# Fitting a minibinder to an archaeal Mut7-C RNase domain

The surface covered by this 64-residue minibinder spanned several helices, a short strand and neighbouring loops of an archaeal Mut7-C RNase domain-containing protein. It was a mixed patch, with aromatic and aliphatic side chains lying among histidines and arginines.

Target sequence: MTEPRFLADEMLGSLARWLRIMGYDAEYARDMRDDDILRQAVDEERMLLTRDRELASRAGDRGILLQGDDAIGHLEAVVRRFDLTFDEERTRCALCNRQLVPMSVEEAAPRVPPRVLERHREFLTCPSCGRVYWKGTHWTGICGHVGEAVRRARTNSGPR

Starting binder: MTRKEKLYDLLIKAFKEGPYENYFFVFELYKVLEANKKKGKFTEEELIEIAEEFGIDVDEYFNQ

Predicted structure:
């Protein structure tokens, strides 16, 4: 069984970025006609995430209708639906959807704030856009926030 | 307002409005800070570490 891949429609860009942080392949459909979105979902074997009931219905088994306005709530719903896990070693570039790869200290040095070099020796980069990442306190906070959403998705029993 | 609450406000403003180029990464960071401000999940030390790594001057902010 292959892990799910996603296509998020125009209103779900934040969700796409959270899914990428979790390590999932999530494309973002911006400025596309509905027919083109549906075709991409089929051609690329992606689950279509949308808040549009008609688009979700047209996508059939690929269509996932998401409720509400809250990106973390949407993430919880997707995590619950697909039983997603968070492995921070699999994080993808939030902008480019590419897997991050290791970068040497020598390559990172001119591209990060000086205080980062005092504290970190392990760097990651996006092979597409070249952005540099490091696992500082800000990253720990982001991972904790995502982890809490995953835990809530797993423990949400709903009222009886 | 507590010193920790002021640190949250400083960082949220800095990442939301400042010249930090990683839009998606910085966007997620300030959203996490907003969501956790009232819960106080970050310690004061952690907030200061974040500020220091991005070159945000905490002392100058509080001395104005």
């Amino acid at each position: 069984m292959t892990e799910p891949r996603f296509l998020a429609d125009e209103m779900l860009g934040s969700l796409a970025r959270w899914l990428r942080i979790m390590g999932y392949d999530a494309e973002y459909a911006r400025d596309m006609r509905d027919d083109d979105i549906l075709r991409q979902a089929v051609d690329e074997e992606r689950m279509l995430l949308t808040r549009d009931r008609e688009l979700a219905s047209r996508a059939g088994d690929r269509g996932i209708l998401l409720q509400g306005d809250d990106a973390i709530g949407h993430l919880e719903a997707v995590v619950r639906r697909f039983d997603l896990t968070f492995d921070e070693e699999r994080t993808r570039c939030a902008l480019c959807n590419r897997q991050l790869v290791p970068m040497s200290v020598e390559e990172a040095a001119p591209r990060v704030p000086p205080r980062v070099l005092e504290r970190h020796r392990e760097f990651l980069t996006c092979p597409s856009c070249g952005r540099v990442y490091w696992k500082g306190t800000h990253w720990t906070g982001i991972c904790g926030h995502v982890g809490e959403a995953v835990r809530r998705a797993r423990t949400n029993s709903g009222p009886r | 307002m507590t010193r920790k609450e002021k640190l949250y406000d400083l960082l949220i403003k800095a990442f939301k409005e400042g010249p930090y180029e990683n839009y998606f990464f910085v966007f997620e960071l300030y959203k996490v800070l907003e969501a956790n401000k009232k819960k106080g999940k970050f310690t004061e030390e952690e907030l200061i570490e974040i500020a220091e790594e991005f070159g945000i001057d905490v002392d100058e902010y509080f001395n104005q």

Each step made substitutions in the best binder so far, called the reference. All structures and outcomes here were computed predictions, and none was tested by experiment.

## Step 1: Lys41→Glu and Glu53→Ala

With Lys41→Glu and Glu53→Ala, the binder ranked lower than the starting design. Lys41 had formed a salt bridge with target Glu148, while Glu53 had hydrogen-bonded to target His120 and Trp134. The variant could not be placed reliably, but a like charge facing Glu148 and the loss of those hydrogen bonds were both plausible costs.

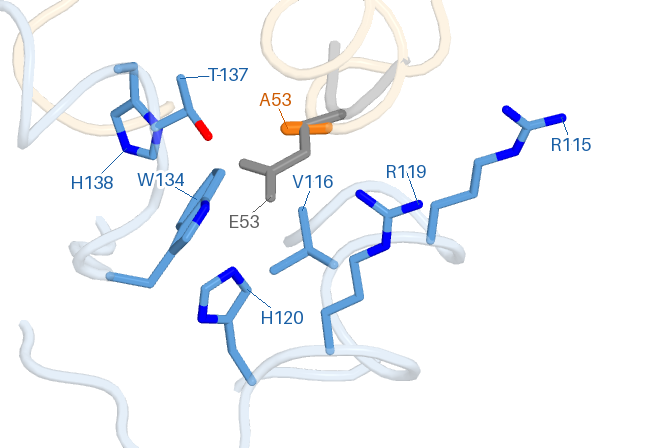
Glu53→Ala near target Arg119, His120 and Trp134, with the old side chain in gray, the new one in orange and target residues in blue. Each close-up shows one of several predicted models, with close polar atoms joined by dashes; some don't hold up in repeat predictions, and the text doesn't count them.

## Step 2: Asn22→Glu and Phe24→Thr

The loop substitutions Asn22→Glu and Phe24→Thr were expected to enhance affinity, and this design became the reference. Phe24 had rested on target Ala94, whereas Thr24 lay against target Arg131 and Tyr133 and made a backbone-to-backbone hydrogen bond with Val132. Binder Phe25 also reached target Leu100, while position 22 still only grazed the surface. The smaller threonine may have let the loop settle along the target strand, though neither substitution was tried alone.

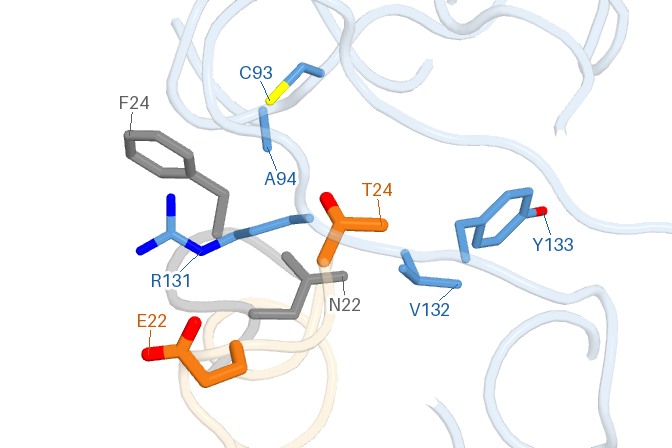
Phe24→Thr and Asn22→Glu beside target Ala94, Arg131, Val132 and Tyr133, with the old binder overlaid on the new pose.

## Step 3: Glu49→Arg and Glu52→Asp

Glu49→Arg and Glu52→Asp, in the binder's third helix, left the ranking about the same and were not kept. Arg49 still touched target Thr137, but lost the hydrogen bond to it and brought a positive charge near target Arg119. Asp52 preserved the salt bridges to target Arg115 and Arg119, suggesting that a shorter acid could serve there.

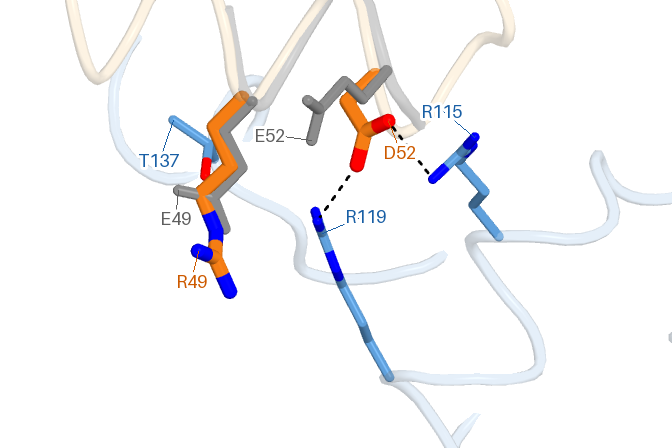
Glu49→Arg and Glu52→Asp with target Arg115, Arg119 and Thr137.

## Step 4: Tyr23→Met, Phe25→Met and Phe42→Leu

A variant carrying Tyr23→Met, Phe25→Met and Phe42→Leu, all in loops, was predicted to bind worse. Met23 kept target Pro113 but lost Trp134, and Leu42 no longer held the contact with target Gly141. Met25 stayed in its hydrophobic patch, trading target Thr91 and Leu100 for Ile142. Thinner packing without the rings was a likely cause, but it could not be traced to one position.

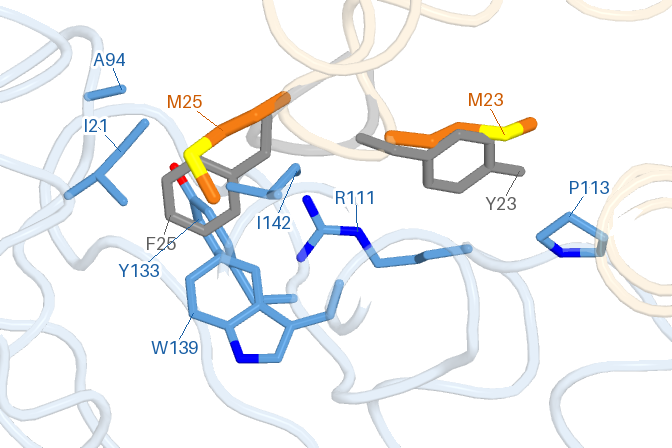
Phe25→Met and Tyr23→Met among target Ile21, Pro113, Tyr133 and Trp139.

## Step 5: Leu29→Lys, Glu49→Asn and Glu53→Ile

Combining Leu29→Lys, Glu49→Asn and Glu53→Ile gave a design that ranked far lower, with no dependable binding position. Leu29, in the second helix, had leaned on target His138, and the glutamates had hydrogen-bonded to target Thr137, His120 and Trp134. Putting a charge at a packing site while disturbing those polar contacts may have been too much.

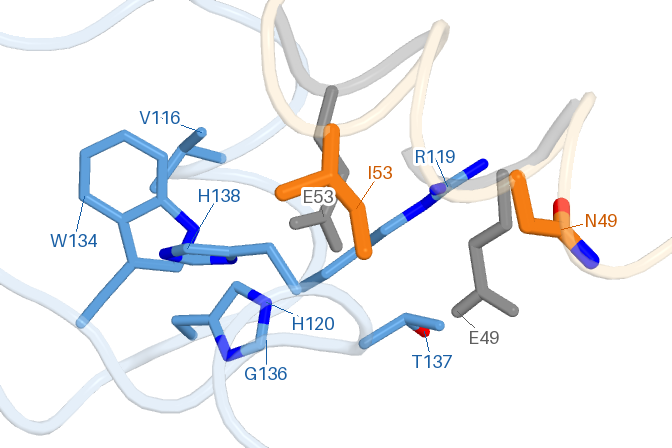
Glu53→Ile and Glu49→Asn near target His120, Trp134 and Thr137, with the variant overlaid on the earlier pose.

## Step 6: Glu53→Arg and Phe54→Pro

The binder ranked far worse after Glu53→Arg and Phe54→Pro, and its placement became uncertain. Glu53 had paired with target Arg119 as well as making its hydrogen bonds, so an arginine might be repelled there. Proline removed the ring that had covered target Trp134 and His138, and may also have distorted the third helix.

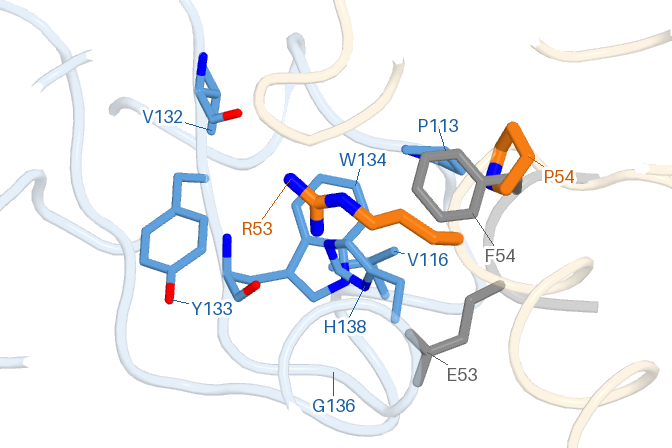
Glu53→Arg and Phe54→Pro, superimposed on the earlier pose, by target Val116, Trp134 and His138.

## Step 7: Glu22→Trp and Phe27→Trp

Glu22→Trp and Phe27→Trp were expected to reduce affinity. Where Glu22 had only brushed the target, Trp22 formed a backbone hydrogen bond with its Val132. In the second helix, Trp27 kept the contact with target Arg17 and added Ser14 and Trp18. These gains did not explain the result: more contact did not guarantee a better rank.

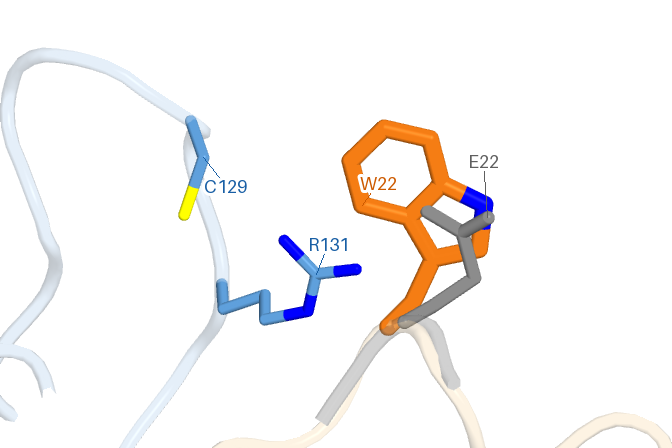
Glu22→Trp next to target Cys129 and Arg131.

## Step 8: Thr24→Ser and Glu53→Lys

Pairing Thr24→Ser with Glu53→Lys sent the design far lower in rank, and no clear binding mode emerged. Serine trimmed a methyl group from a residue that had lain against target Arg131 and Tyr133. Lysine, probably the larger disturbance, reversed the charge beside target Arg119 and could not accept hydrogen bonds as glutamate could.

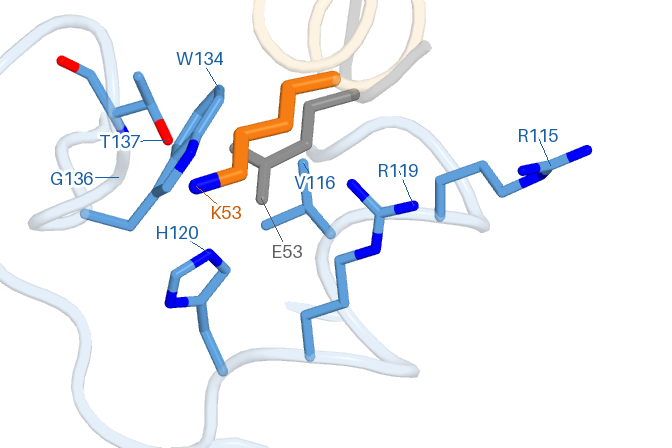
Glu53→Lys, placed on the earlier pose, with target Arg119, His120 and Trp134.

## Step 9: Val32→Ser, Glu49→Ser and Ile50→Tyr

With Val32→Ser, Glu49→Ser and Ile50→Tyr, the design was predicted to bind far worse. Val32, in the second helix, had nestled against target Ile142 and His145. Ile50 had sat on target Thr137 and His138, and Glu49 had hydrogen-bonded to Thr137. The new complex was too uncertain to read, but lost hydrophobic contact at 32 or crowding at 50 could have contributed.

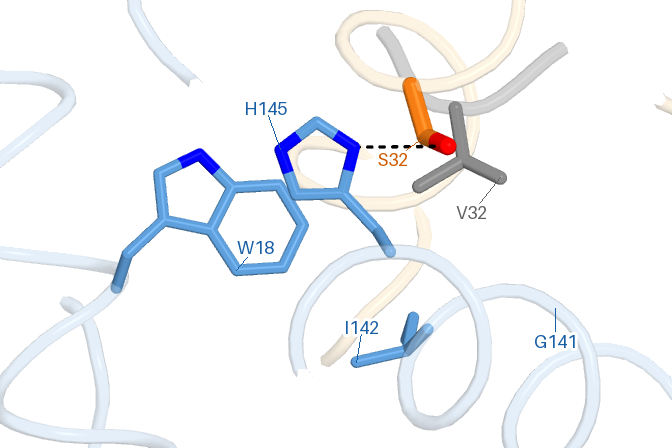
Val32→Ser facing target Trp18, Ile142 and His145.

## Step 10: Phe25→Leu and Phe27→Glu

The design with Phe25→Leu and Phe27→Glu ranked higher and took over as the reference. Phe27 had simply rested against target Arg17, but Glu27 formed a salt bridge with it. Leu25 kept target Ile21, Tyr133 and Trp139, gained Ile142, and gave up Thr91, Ala94 and Leu100.

Elsewhere, binder Lys31 gained a hydrogen bond to target Ser14, while the binder's loop lost its backbone hydrogen bonds to the target strand and Tyr23 left target Trp134. Better charge pairing, leucine's fit or both may have outweighed those losses.

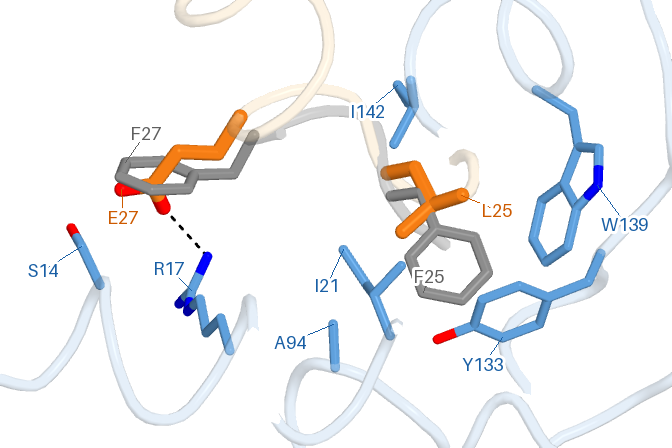
Phe25→Leu and Phe27→Glu with target Arg17, Ile21, Tyr133, Trp139 and Ile142.

## Step 11: Glu27→Gln and Lys31→Asn

Glu27→Gln together with Lys31→Asn ranked worse than the new reference. Gln27 only skimmed target Arg17, and Asn31 lost the hydrogen bond to target Ser14. A new contact between binder Tyr23 and target Arg111 did not compensate. Since glutamine is nearly glutamate's shape, the result hinted that charge mattered at 27, although asparagine's shorter reach may also have counted.

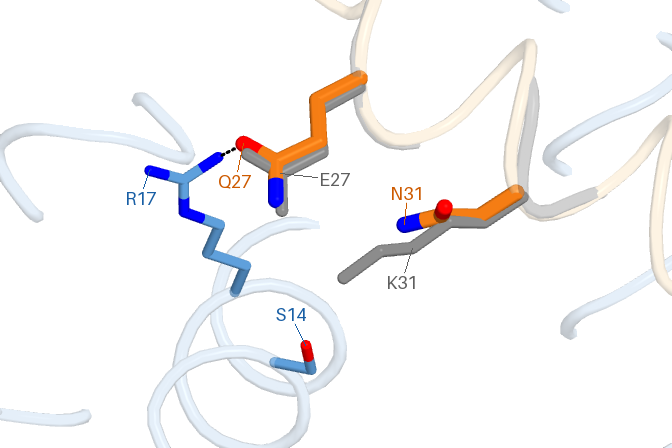
Glu27→Gln and Lys31→Asn opposite target Ser14 and Arg17.

## Step 12: Tyr23→Arg and Glu53→Lys

Tyr23→Arg and Glu53→Lys were expected to reduce affinity sharply, and left the binder without a trustworthy pose. Tyr23 had covered target Val112 and Pro113, and Glu53 had bonded to target His120 and Trp134. Both replacements added positive charge near an arginine-rich stretch of the target, probably a poor match.

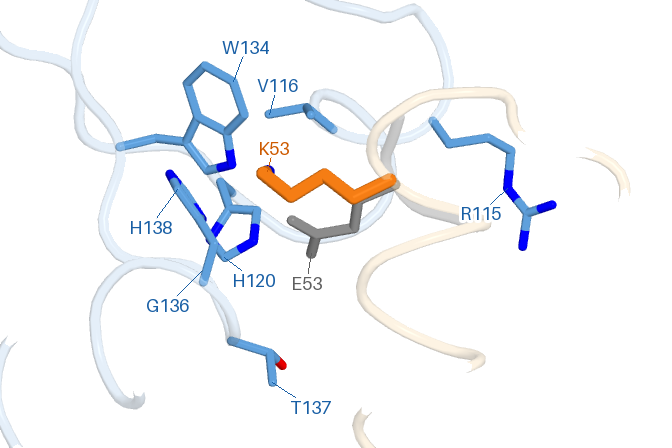
Glu53→Lys near target Arg115, His120 and Trp134, with the variant superimposed on the earlier pose.

## Step 13: Lys31→Tyr and Glu53→Leu

After Lys31→Tyr and Glu53→Leu, the design ranked far lower. Tyr31 made only glancing contact with target Ser14 and Trp18, losing lysine's hydrogen bond. Leu53 touched target Val116 instead of bonding to His120 and Trp134. Nonpolar contact was apparently a poor exchange for these polar links.

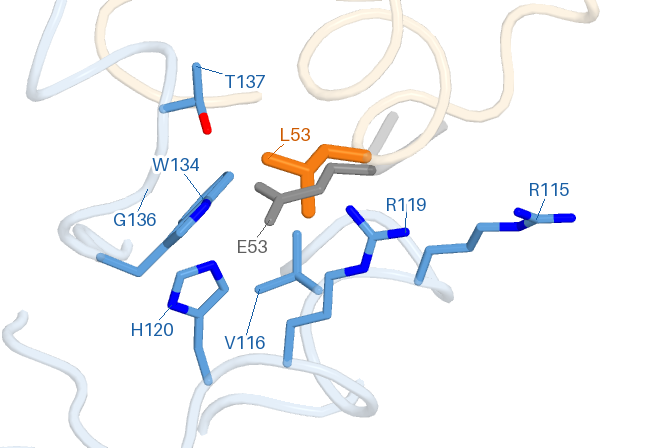
Glu53→Leu beside target Val116, His120 and Trp134.

## Step 14: Glu27→Asp, Glu49→Ser and Glu53→His

A binder bearing Glu27→Asp, Glu49→Ser and Glu53→His was predicted to bind far worse and could not be positioned with confidence. The shorter residues at 27 and 49 may have fallen short of target Arg17 and Thr137. Histidine, although polar, lacked the carboxylate that had engaged target His120 and Trp134.

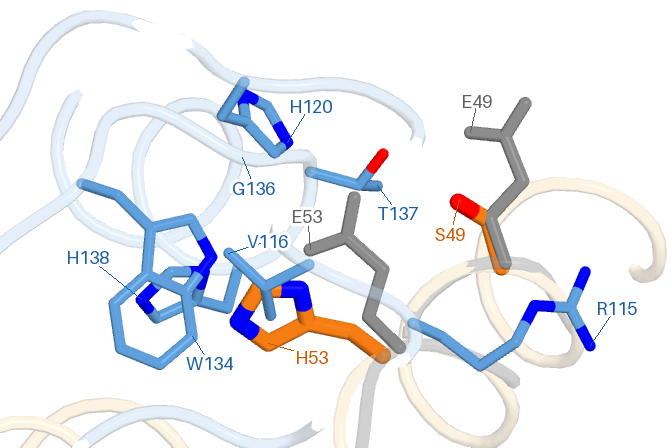
Glu53→His and Glu49→Ser, overlaid on the earlier pose, near target His120, Trp134 and Thr137.

## Step 15: Leu25→Met and Glu27→Gly

Leu25→Met with Glu27→Gly ranked far worse. Met25 touched the same target residues as leucine had, while Gly27 lost the salt bridge to target Arg17 and may have loosened the second helix. That made glycine the likelier cause, though it was not tested alone. Gains elsewhere, including binder Leu29 against target Ile142, did not rescue the design.

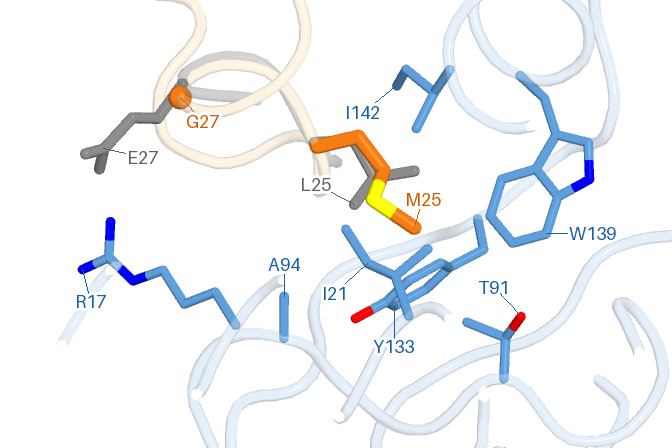
Leu25→Met and Glu27→Gly among target Arg17, Ile21, Tyr133 and Trp139.

## Step 16: Glu17→Ser, Thr24→Pro and Glu60→Lys

The combination of Glu17→Ser, Thr24→Pro and Glu60→Lys ranked better and was kept. Pro24 added target Arg131 to threonine's contacts with Val132 and Tyr133, and binder Tyr23 regained target Trp134. Binder Lys39 also no longer sat near the like-charged target Arg152. Proline may have stiffened the loop in a useful shape. Binder positions 17 and 60, in the first and fourth helices, made no lasting target contact before or after, but could have acted through overall charge or folding.

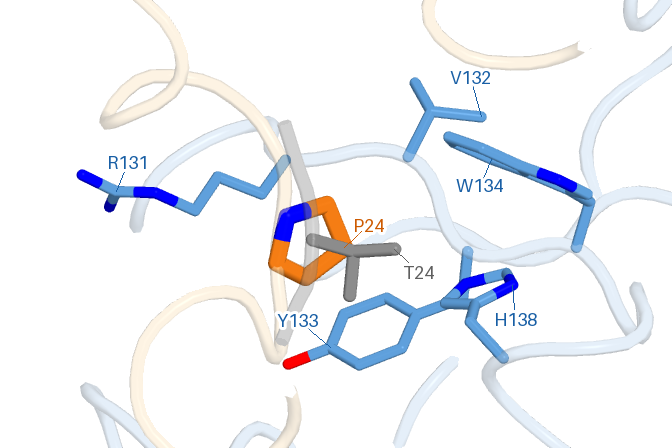
Thr24→Pro against target Arg131, Val132 and Tyr133.

## The resulting binder

The design from step 16 was the best overall and ranked far better than the start, with a confidently predicted interface. It carried Glu17→Ser, Asn22→Glu, Phe24→Pro (by way of threonine), Phe25→Leu, Phe27→Glu and Glu60→Lys.

Final binder: MTRKEKLYDLLIKAFKSGPYEEYPLVEELYKVLEANKKKGKFTEEELIEIAEEFGIDVDKYFNQ

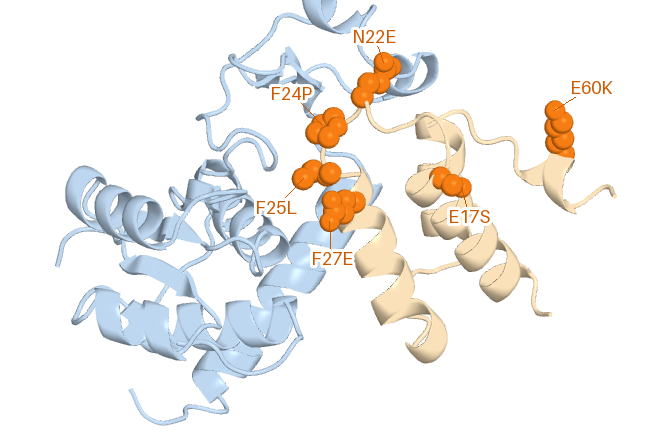
The whole final complex, with the target in pale blue, the binder in pale orange and side chains that differ from the start as orange spheres.

## What this target wants from a binder

The predictions favored hydrophobic packing flanked by well-matched polar groups. In the binder's loop, that meant an aromatic Tyr23 over target Pro113 and Trp134, a compact residue such as proline at 24 along the target strand, and leucine at 25 among target Ile21, Tyr133, Trp139 and Ile142. The binder's nonpolar Leu29, Val32, Phe42, Ile50 and Phe54 covered the target from Trp134 to His145.

Around them, the favored design set Glu27 and Glu28 against target Arg17, Lys31 against target Ser14, Lys41 against target Glu148, and Glu53 against target His120 and Trp134. Every variant that replaced Glu53 ranked lower, most by a wide margin, although each also carried another substitution. Binder positions 49 and 52 looked more tolerant.

The predictions argued against giving up the glutamate at 27 or 53, putting polar or charged side chains at packing positions such as 23, 29 and 32, and adding bulk merely to touch more of the target.